The target is an Sm domain-containing protein from Desulfurococcaceae.

Target sequence: MEKRENQREVRLQDLDSELLNKEVEVVLKSGGVLRGRVVSTSSYWLKLELGNKYIYINKPHIVYIRPLETHMSTPRRGVSR

Starting binder sequence: MTKVEVYEKIMEKIQEYADEEDLDFNIVMAIEEDEDDKVVRVEASGSEELKEYVKKLAEEYGEDGEEFLEAFLEAFKKQ

Co-folded model of the target and the binder:
């Protein structure tokens, strides 16, 4: 049940908790690209928030998840709103 | 159970079945939770065996299962 899941590469599963609340870009096997904030994950599903929508994606359909990189970490302006 | 909880359960069971039967499949489902948990988009593909399983599975969840099934089958045809 969980033996292999514990050692699964952490690109989508265990490190999903590190992606929680972060904006990501998700590339699907269909070639589609989705953007959203990670609001929930499970062993098999990723839930994104985009506007007033939630998007559920089964993890095996995902080719790649990329956290939105900010080479400047945050704009120096520090928008607080 | 809410509609979203029904959908999450169905998708979990689909994955479990596909793993046990060694079936490939893909599902992406977008839901607007602010209104009536309306399904706005489904992408789906997989084997005919998986499709038949989903039909049987959906019967266990009443109207919400039927809504899932309709969206699933429509998406499945586009593959």
């Amino acid at each position: 049940m969980e033996k292999r899941e514990n050692q699964r590469e952490v690109r989508l599963q265990d490190l999903d908790s590190e992606l929680l609340n972060k904006e990501v870009e998700v590339v699907l096997k269909s070639g589609g690209v989705l953007r959203g904030r990670v609001v929930s994950t499970s062993s098999y599903w990723l839930k994104l928030e985009l506007g007033n929508k939630y998007i559920y994606i089964n993890k095996p359909h995902i080719v790649y998840i990329r956290p939105l990189e900010t080479h400047m970490s945050t704009p120096r302006r520090g928008v607080s709103r | 159970m809410t509609k979203v909880e029904v959908y999450e359960k169905i998708m979990e069971k689909i994955q479990e079945y596909a793993d046990e039967e060694d079936l490939d499949f893909n599902i992406v489902m977008a839901i607007e939770e602010d209104e009536d948990d309306k399904v706005v988009r489904v992408e789906a593909s997989g084997s005919e065996e998986l499709k038949e399983y989903v039909k049987k599975l959906a019967e266990e969840y009443g109207e919400d299962g039927e809504e899932f099934l309709e969206a699933f089958l429509e998406a499945f045809k586009k593959q």

All structures and effects described here come from computation, and none has been measured by experiment.

The first step is M11->N, which, per the model, probably lowers affinity for the target. M11 sits on the binder's first helix and rests against the target's aromatic W45 and Y56. With asparagine there, the binder cannot be placed reliably, so there are no new contacts to inspect. A short, polar amide is presumably a poor substitute for a nonpolar side chain against these rings, and the methionine stays.

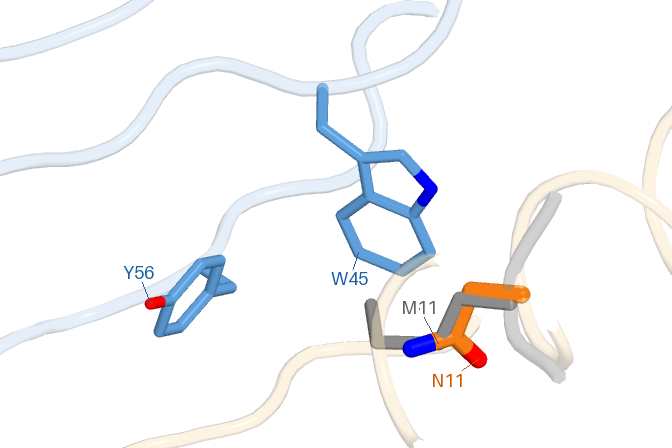
M11->N beside target W45 and Y56, with the old side chain in gray, the new one in orange and the target's residues in blue. Here and below, any dashes link polar atoms that lie close in one sampled model; only those that persist from model to model count as bonds in the text.

Taken alone, the I27->F variant may well bind far more tightly than the starting design. Position 27 lies on the binder's first strand, whose backbone pairs with a target strand around Y54, Y56 and N58. The isoleucine contributes through backbone hydrogen bonds to target N58. Phenylalanine keeps those, lies against N58 as well, and gains a bond from its backbone to target H61, although binder V28 loses touch with target L28. The broad ring probably fills space beside the paired strands and seats this end more firmly. This variant becomes the working design.

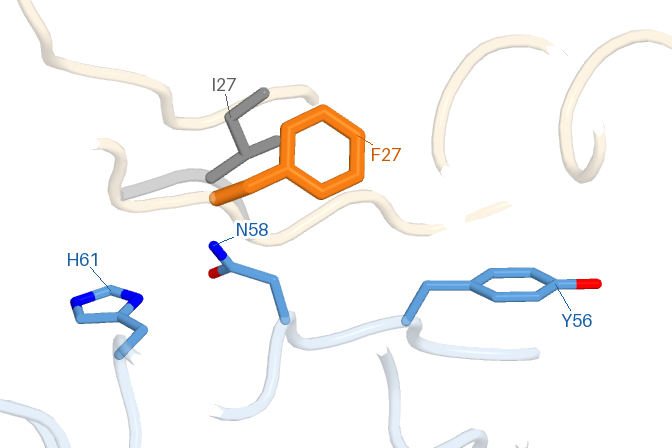
I27->F with target Y56, N58 and H61.

The predicted affinity of the D19->W + I31->W + E33->Y variant, set against the working design, comes out far behind. On the binder's helix, D19 only grazes target Y44. Strand residue I31 pairs its backbone with target Y54 and leans on Y56, while E33, in the following loop, makes a backbone bond to target N52 and lies against Y54. The variant has no trustworthy placement. So much aromatic bulk may crowd the interface, but the loss cannot be assigned to any one change, and none is kept.

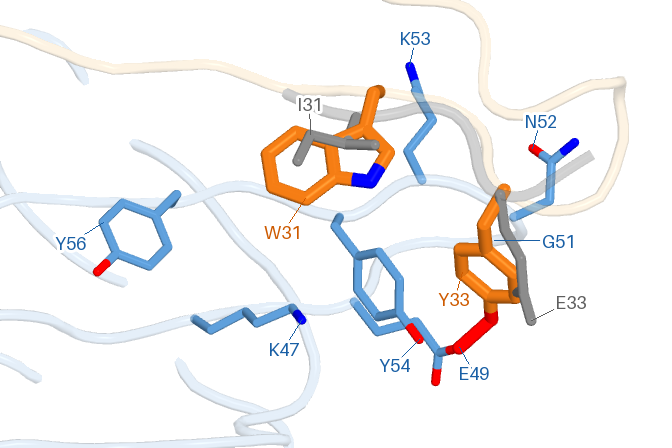
I31->W and E33->Y among target K47, E49, G51, N52, K53, Y54 and Y56.

For the D19->G variant, the modelled interface binds far worse. The aspartate hardly reaches target Y44 and the glycine makes no lasting contact, so direct interactions explain little. Elsewhere, binder Q15 trades its hydrogen bond to target N58 for simple contact, and binder V28 comes away from target L34. Glycine is flexible and a poor helix former, so it may loosen the helix that presents Q15. The working design keeps D19.

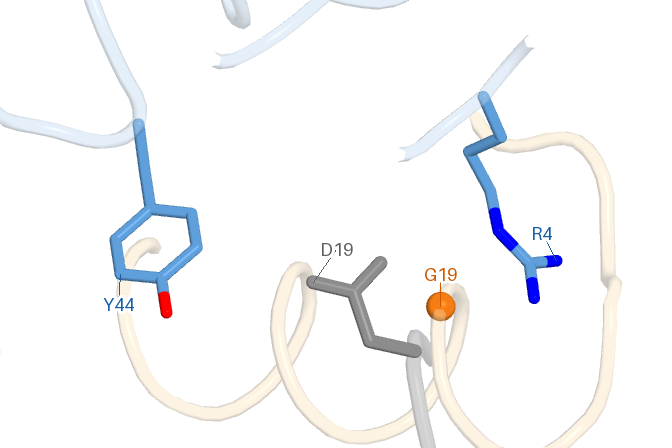
D19->G with target R4 and Y44.

Following F27->N, the complex is predicted to be far less stable. The binder's phenylalanine lies against target N58 while its backbone bonds to N58 and H61; with asparagine, the model finds no convincing arrangement. Asparagine could in principle make the same backbone bonds, which suggests that the side chain matters in holding the strand in place. Of the residues seen here, the large aromatic does best and the small polar one worst, so F27 stays.

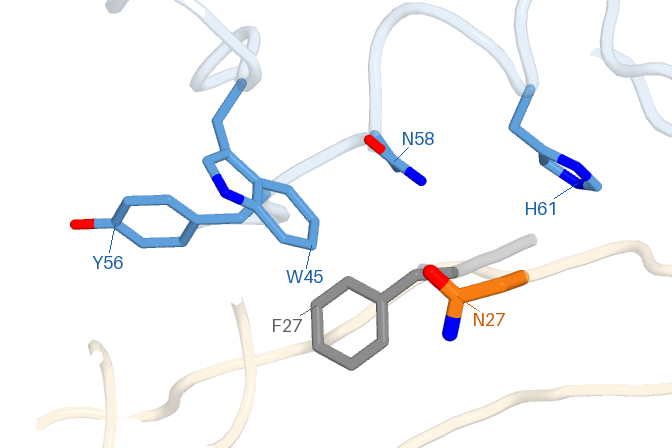
F27->N with target W45, Y56, N58 and H61.

With E12->P + F25->Y + I31->L in place, the binder appears in the prediction to underperform the working design by a wide margin. Helix residue E12 rests on target Y44, F25 touches target N58 and bonds to it through the backbone, and I31 sits at target Y54 and Y56. The variant's position on the target is unresolved. Proline within a helix is an obvious suspect, since it lacks the amide hydrogen for helical bonding, but this step does not separate it from the strand changes. All are dropped.

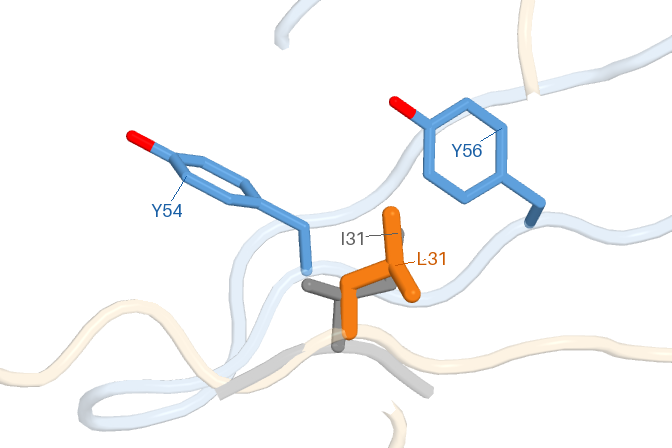
I31->L beside target Y54 and Y56, with the variant laid onto the earlier design's pose.

Per the model, Q15->I probably lowers affinity sharply. From the binder's helix, Q15 reaches target Y44 and P60 and hydrogen-bonds to N58. Isoleucine leaves no dependable model of the complex. It is shorter, branched next to the backbone and unable to make that side-chain bond, so the site seems to want both the reach and the polar tip of glutamine, which is retained.

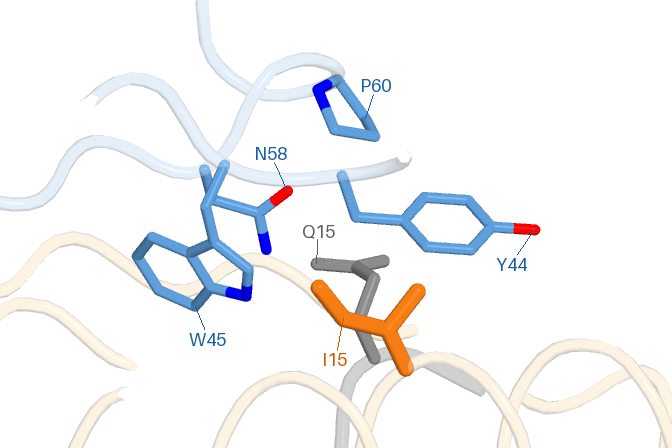
Q15->I with target Y44, W45, N58 and P60.

The Q15->M + F25->S + N26->T variant may well bind far less tightly than the working design, according to the prediction. Binder Q15 and F25 both engage target N58, and strand residue N26 rests against target H61. Where the variant sits is uncertain. Methionine has roughly glutamine's reach without its amide, while serine removes a whole ring, so the area around target N58 may be weakened from both helix and strand. The individual effects are unknown, and the set is discarded.

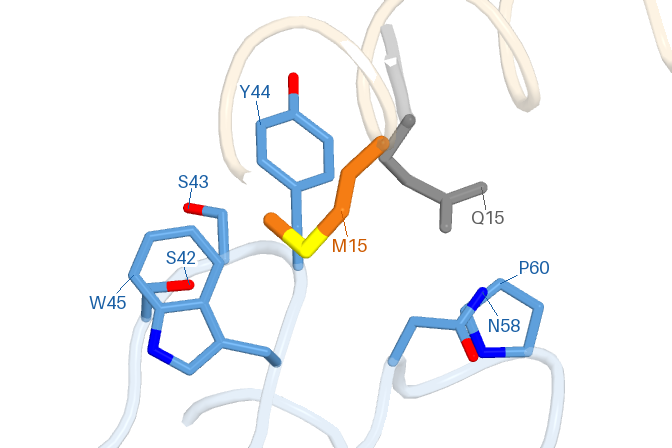
Q15->M near target S42, S43, Y44, W45, N58 and P60, with the variant superimposed on the earlier design's pose.

The computed affinity of the M29->W variant comes out about even with the working design. Either residue at this strand position pairs its backbone with target Y56 and lies against it. Binder A30 gains contact with target I55, while binder I31 loses contact with Y56. The indole apparently fits but only redistributes the packing, so M29 remains.

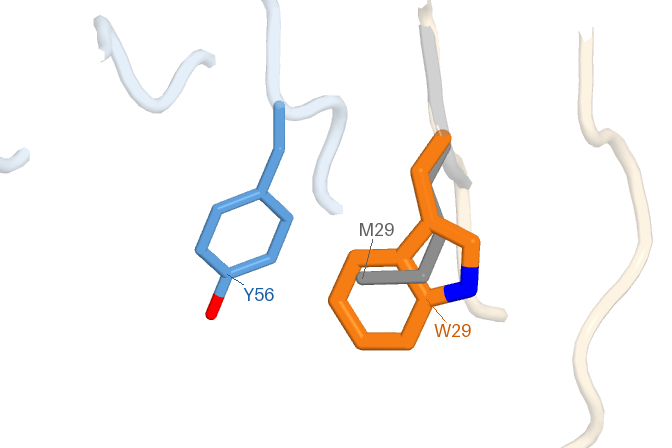
M29->W against target Y56.

For the Q15->I + E16->V + A30->F variant, the interface is predicted to bind much worse. Besides Q15's contacts with target Y44, N58 and P60, these changes affect helix residue E16, which rests on target Y44, and strand residue A30, which just brushes target Y54 and I55. No reliable complex emerges. Q15->I is already very costly alone, so we learn only that the other changes do not rescue it, and none goes forward.

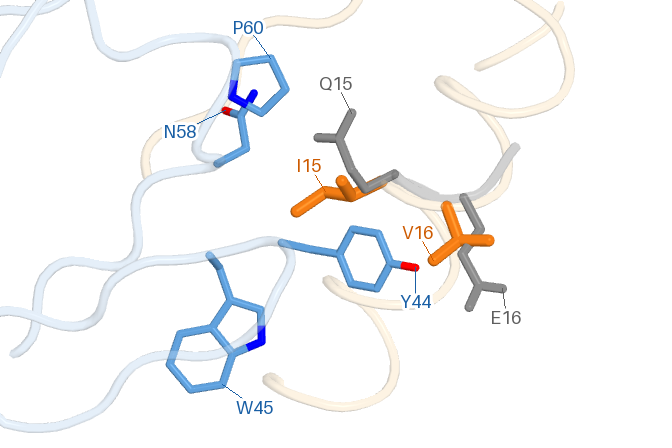
Q15->I and E16->V with target Y44, W45, N58 and P60.

Following M11->L, the modelled complex is more stable. Methionine touches target W45 and Y56, whereas leucine touches W45 alone. In the binder's loop, D34 gains a hydrogen bond to target N52, though E33 comes near the like-charged target E49. These contacts do not clearly account for the gain. Leucine stays nonpolar, unlike the earlier asparagine, and it favors helices and has less flexibility to lose than methionine, which may help. L11 enters the working design.

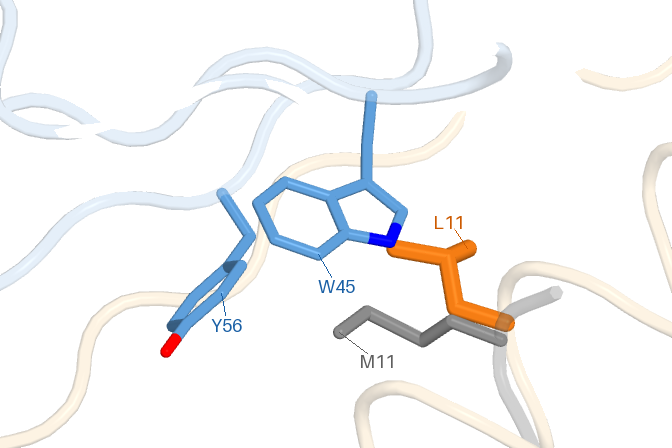
M11->L with target W45 and Y56.

With E12->D in place, the binder appears, in the model, to outbind the working design. The aspartate keeps glutamate's contact with target Y44 and adds a hydrogen bond to W45, so the shorter side chain seems to put its carboxylate at a better distance. The surroundings adjust too: binder E8 forms a salt bridge with target K47, binder L11 shifts from target W45 to Y56, and binder F27 also meets Y56, while binder F25 stops resting on target N58. D12 is carried forward.

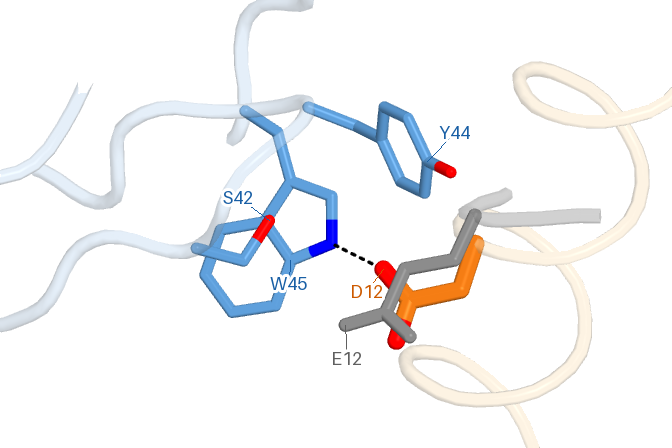
E12->D with target S42, Y44 and W45.

Per the model, E32->Y probably reduces affinity. Binder E32, at the end of the first strand, lies against target K53. Tyrosine keeps that contact and also reaches target N52, but binder E33 loses its hydrogen bond to target Y54. The added contact likely fails to make up for that loss and for removing a negative charge beside a lysine. The change is set aside.

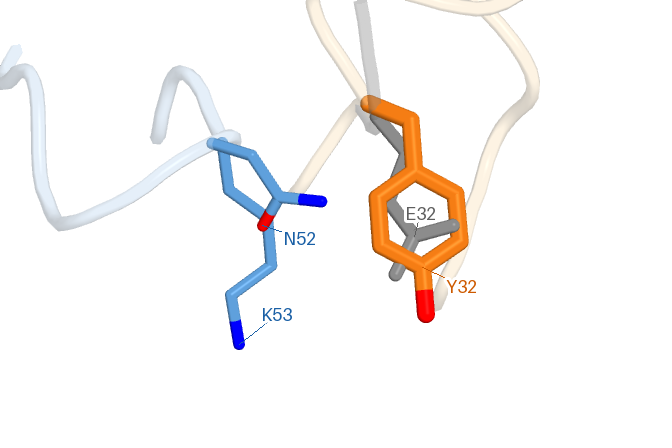
E32->Y beside target N52 and K53.

The F25->L + E32->D + E33->P variant may well bind more tightly than the working design, the model suggests. Binder L25 preserves the backbone bond to target N58. D32 still lies against target K53 and now forms a salt bridge with it. P33 gives up glutamate's backbone bond to target N52 and its hydrogen bond to Y54, and instead nestles against both residues. The salt bridge is a plausible contributor, and proline may stiffen the loop while removing an acid near target E49, but no change is tested alone. All three join the working design.

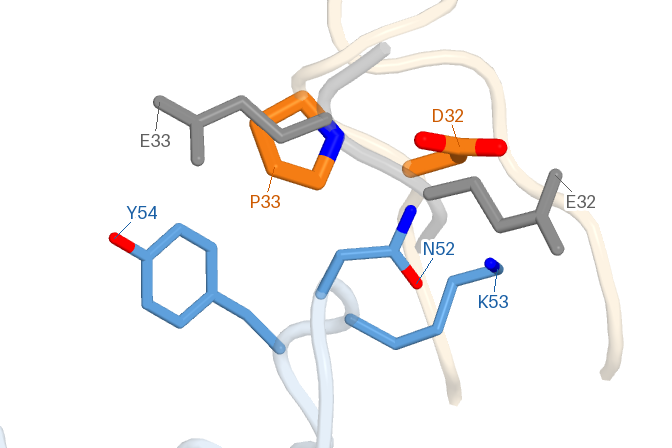
E32->D and E33->P with target N52, K53 and Y54.

The predicted affinity of the Q15->F + E16->K + R41->E variant comes out behind the working design. Binder F15 touches target Y44, W45 and N58, but lacks glutamine's hydrogen bond to N58 and its contact with P60. K16 rests on target Y44 as E16 does, and position 41, on the binder's second strand, has no persistent contact either way. Binder N26 gains a hydrogen bond to target H61, while binder D12 loses contact with target Y44, and binder F27 with target Y56 and I57. The ring at 15 may be displacing its neighbors, though the charge reversals could also matter. None is adopted.

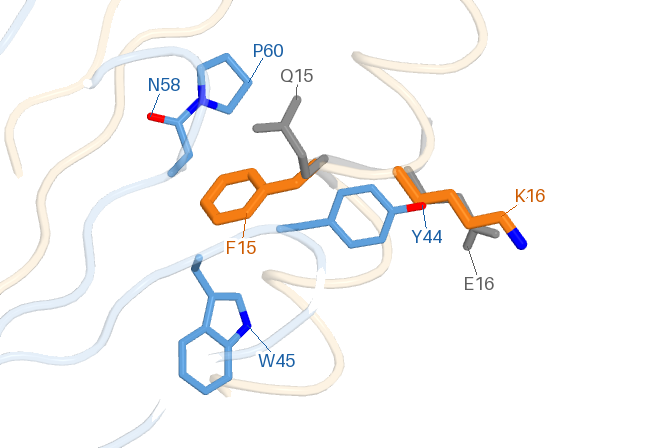
Q15->F and E16->K with target Y44, W45, N58 and P60.

For the V39->I variant, the modelled interface binds essentially no differently. Neither side chain at this position on the binder's second strand makes sustained contact with the target, and both are branched, nonpolar residues suited to a strand. V39 stays.

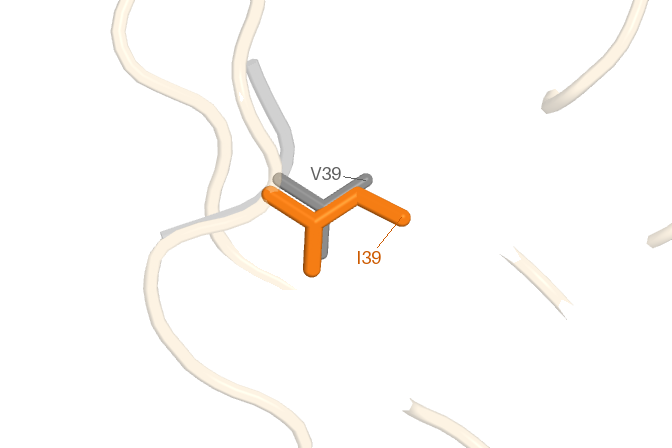
V39->I, with no target residue close enough to be drawn.

The best design overall carries M11->L + E12->D + F25->L + I27->F + E32->D + E33->P. It is predicted to bind far better than the starting design, and its interface is modelled with confidence.

Final binder sequence: MTKVEVYEKILDKIQEYADEEDLDLNFVMAIDPDEDDKVVRVEASGSEELKEYVKKLAEEYGEDGEEFLEAFLEAFKKQ

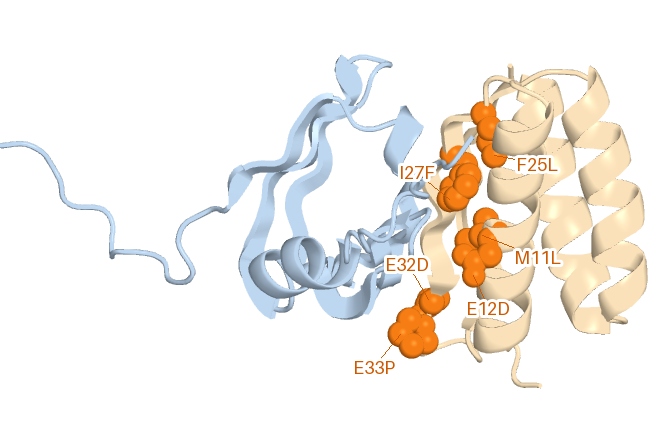
The whole final complex, with the target in pale blue, the binder in pale orange and the side chains that differ from the start as orange spheres.

For this target, the predictions favor a binder strand whose backbone pairs at positions 27, 29 and 31 with target N58, Y56 and Y54. Position 27 does best with a large aromatic lying across target Y56, I57 and N58, while 29 accepts methionine or tryptophan. Where the strand ends, the favored combination is a short acid at 32 facing target K53 and a loop proline at 33 against N52 and Y54, though these are supported only as a set with L25.

Alongside the strand, the predictions favor a helix covering target Y44, W45 and Y56. It offers an acid at 8 for target K47, a nonpolar leucine at 11, an aspartate at 12 that bonds to target S42 and W45 in the final model, and a glutamine at 15 that bonds to target N58. They argue against asparagine at 11 or 27, isoleucine at 15, tyrosine at 32, and glycine at 19, even though that position scarcely reaches the target.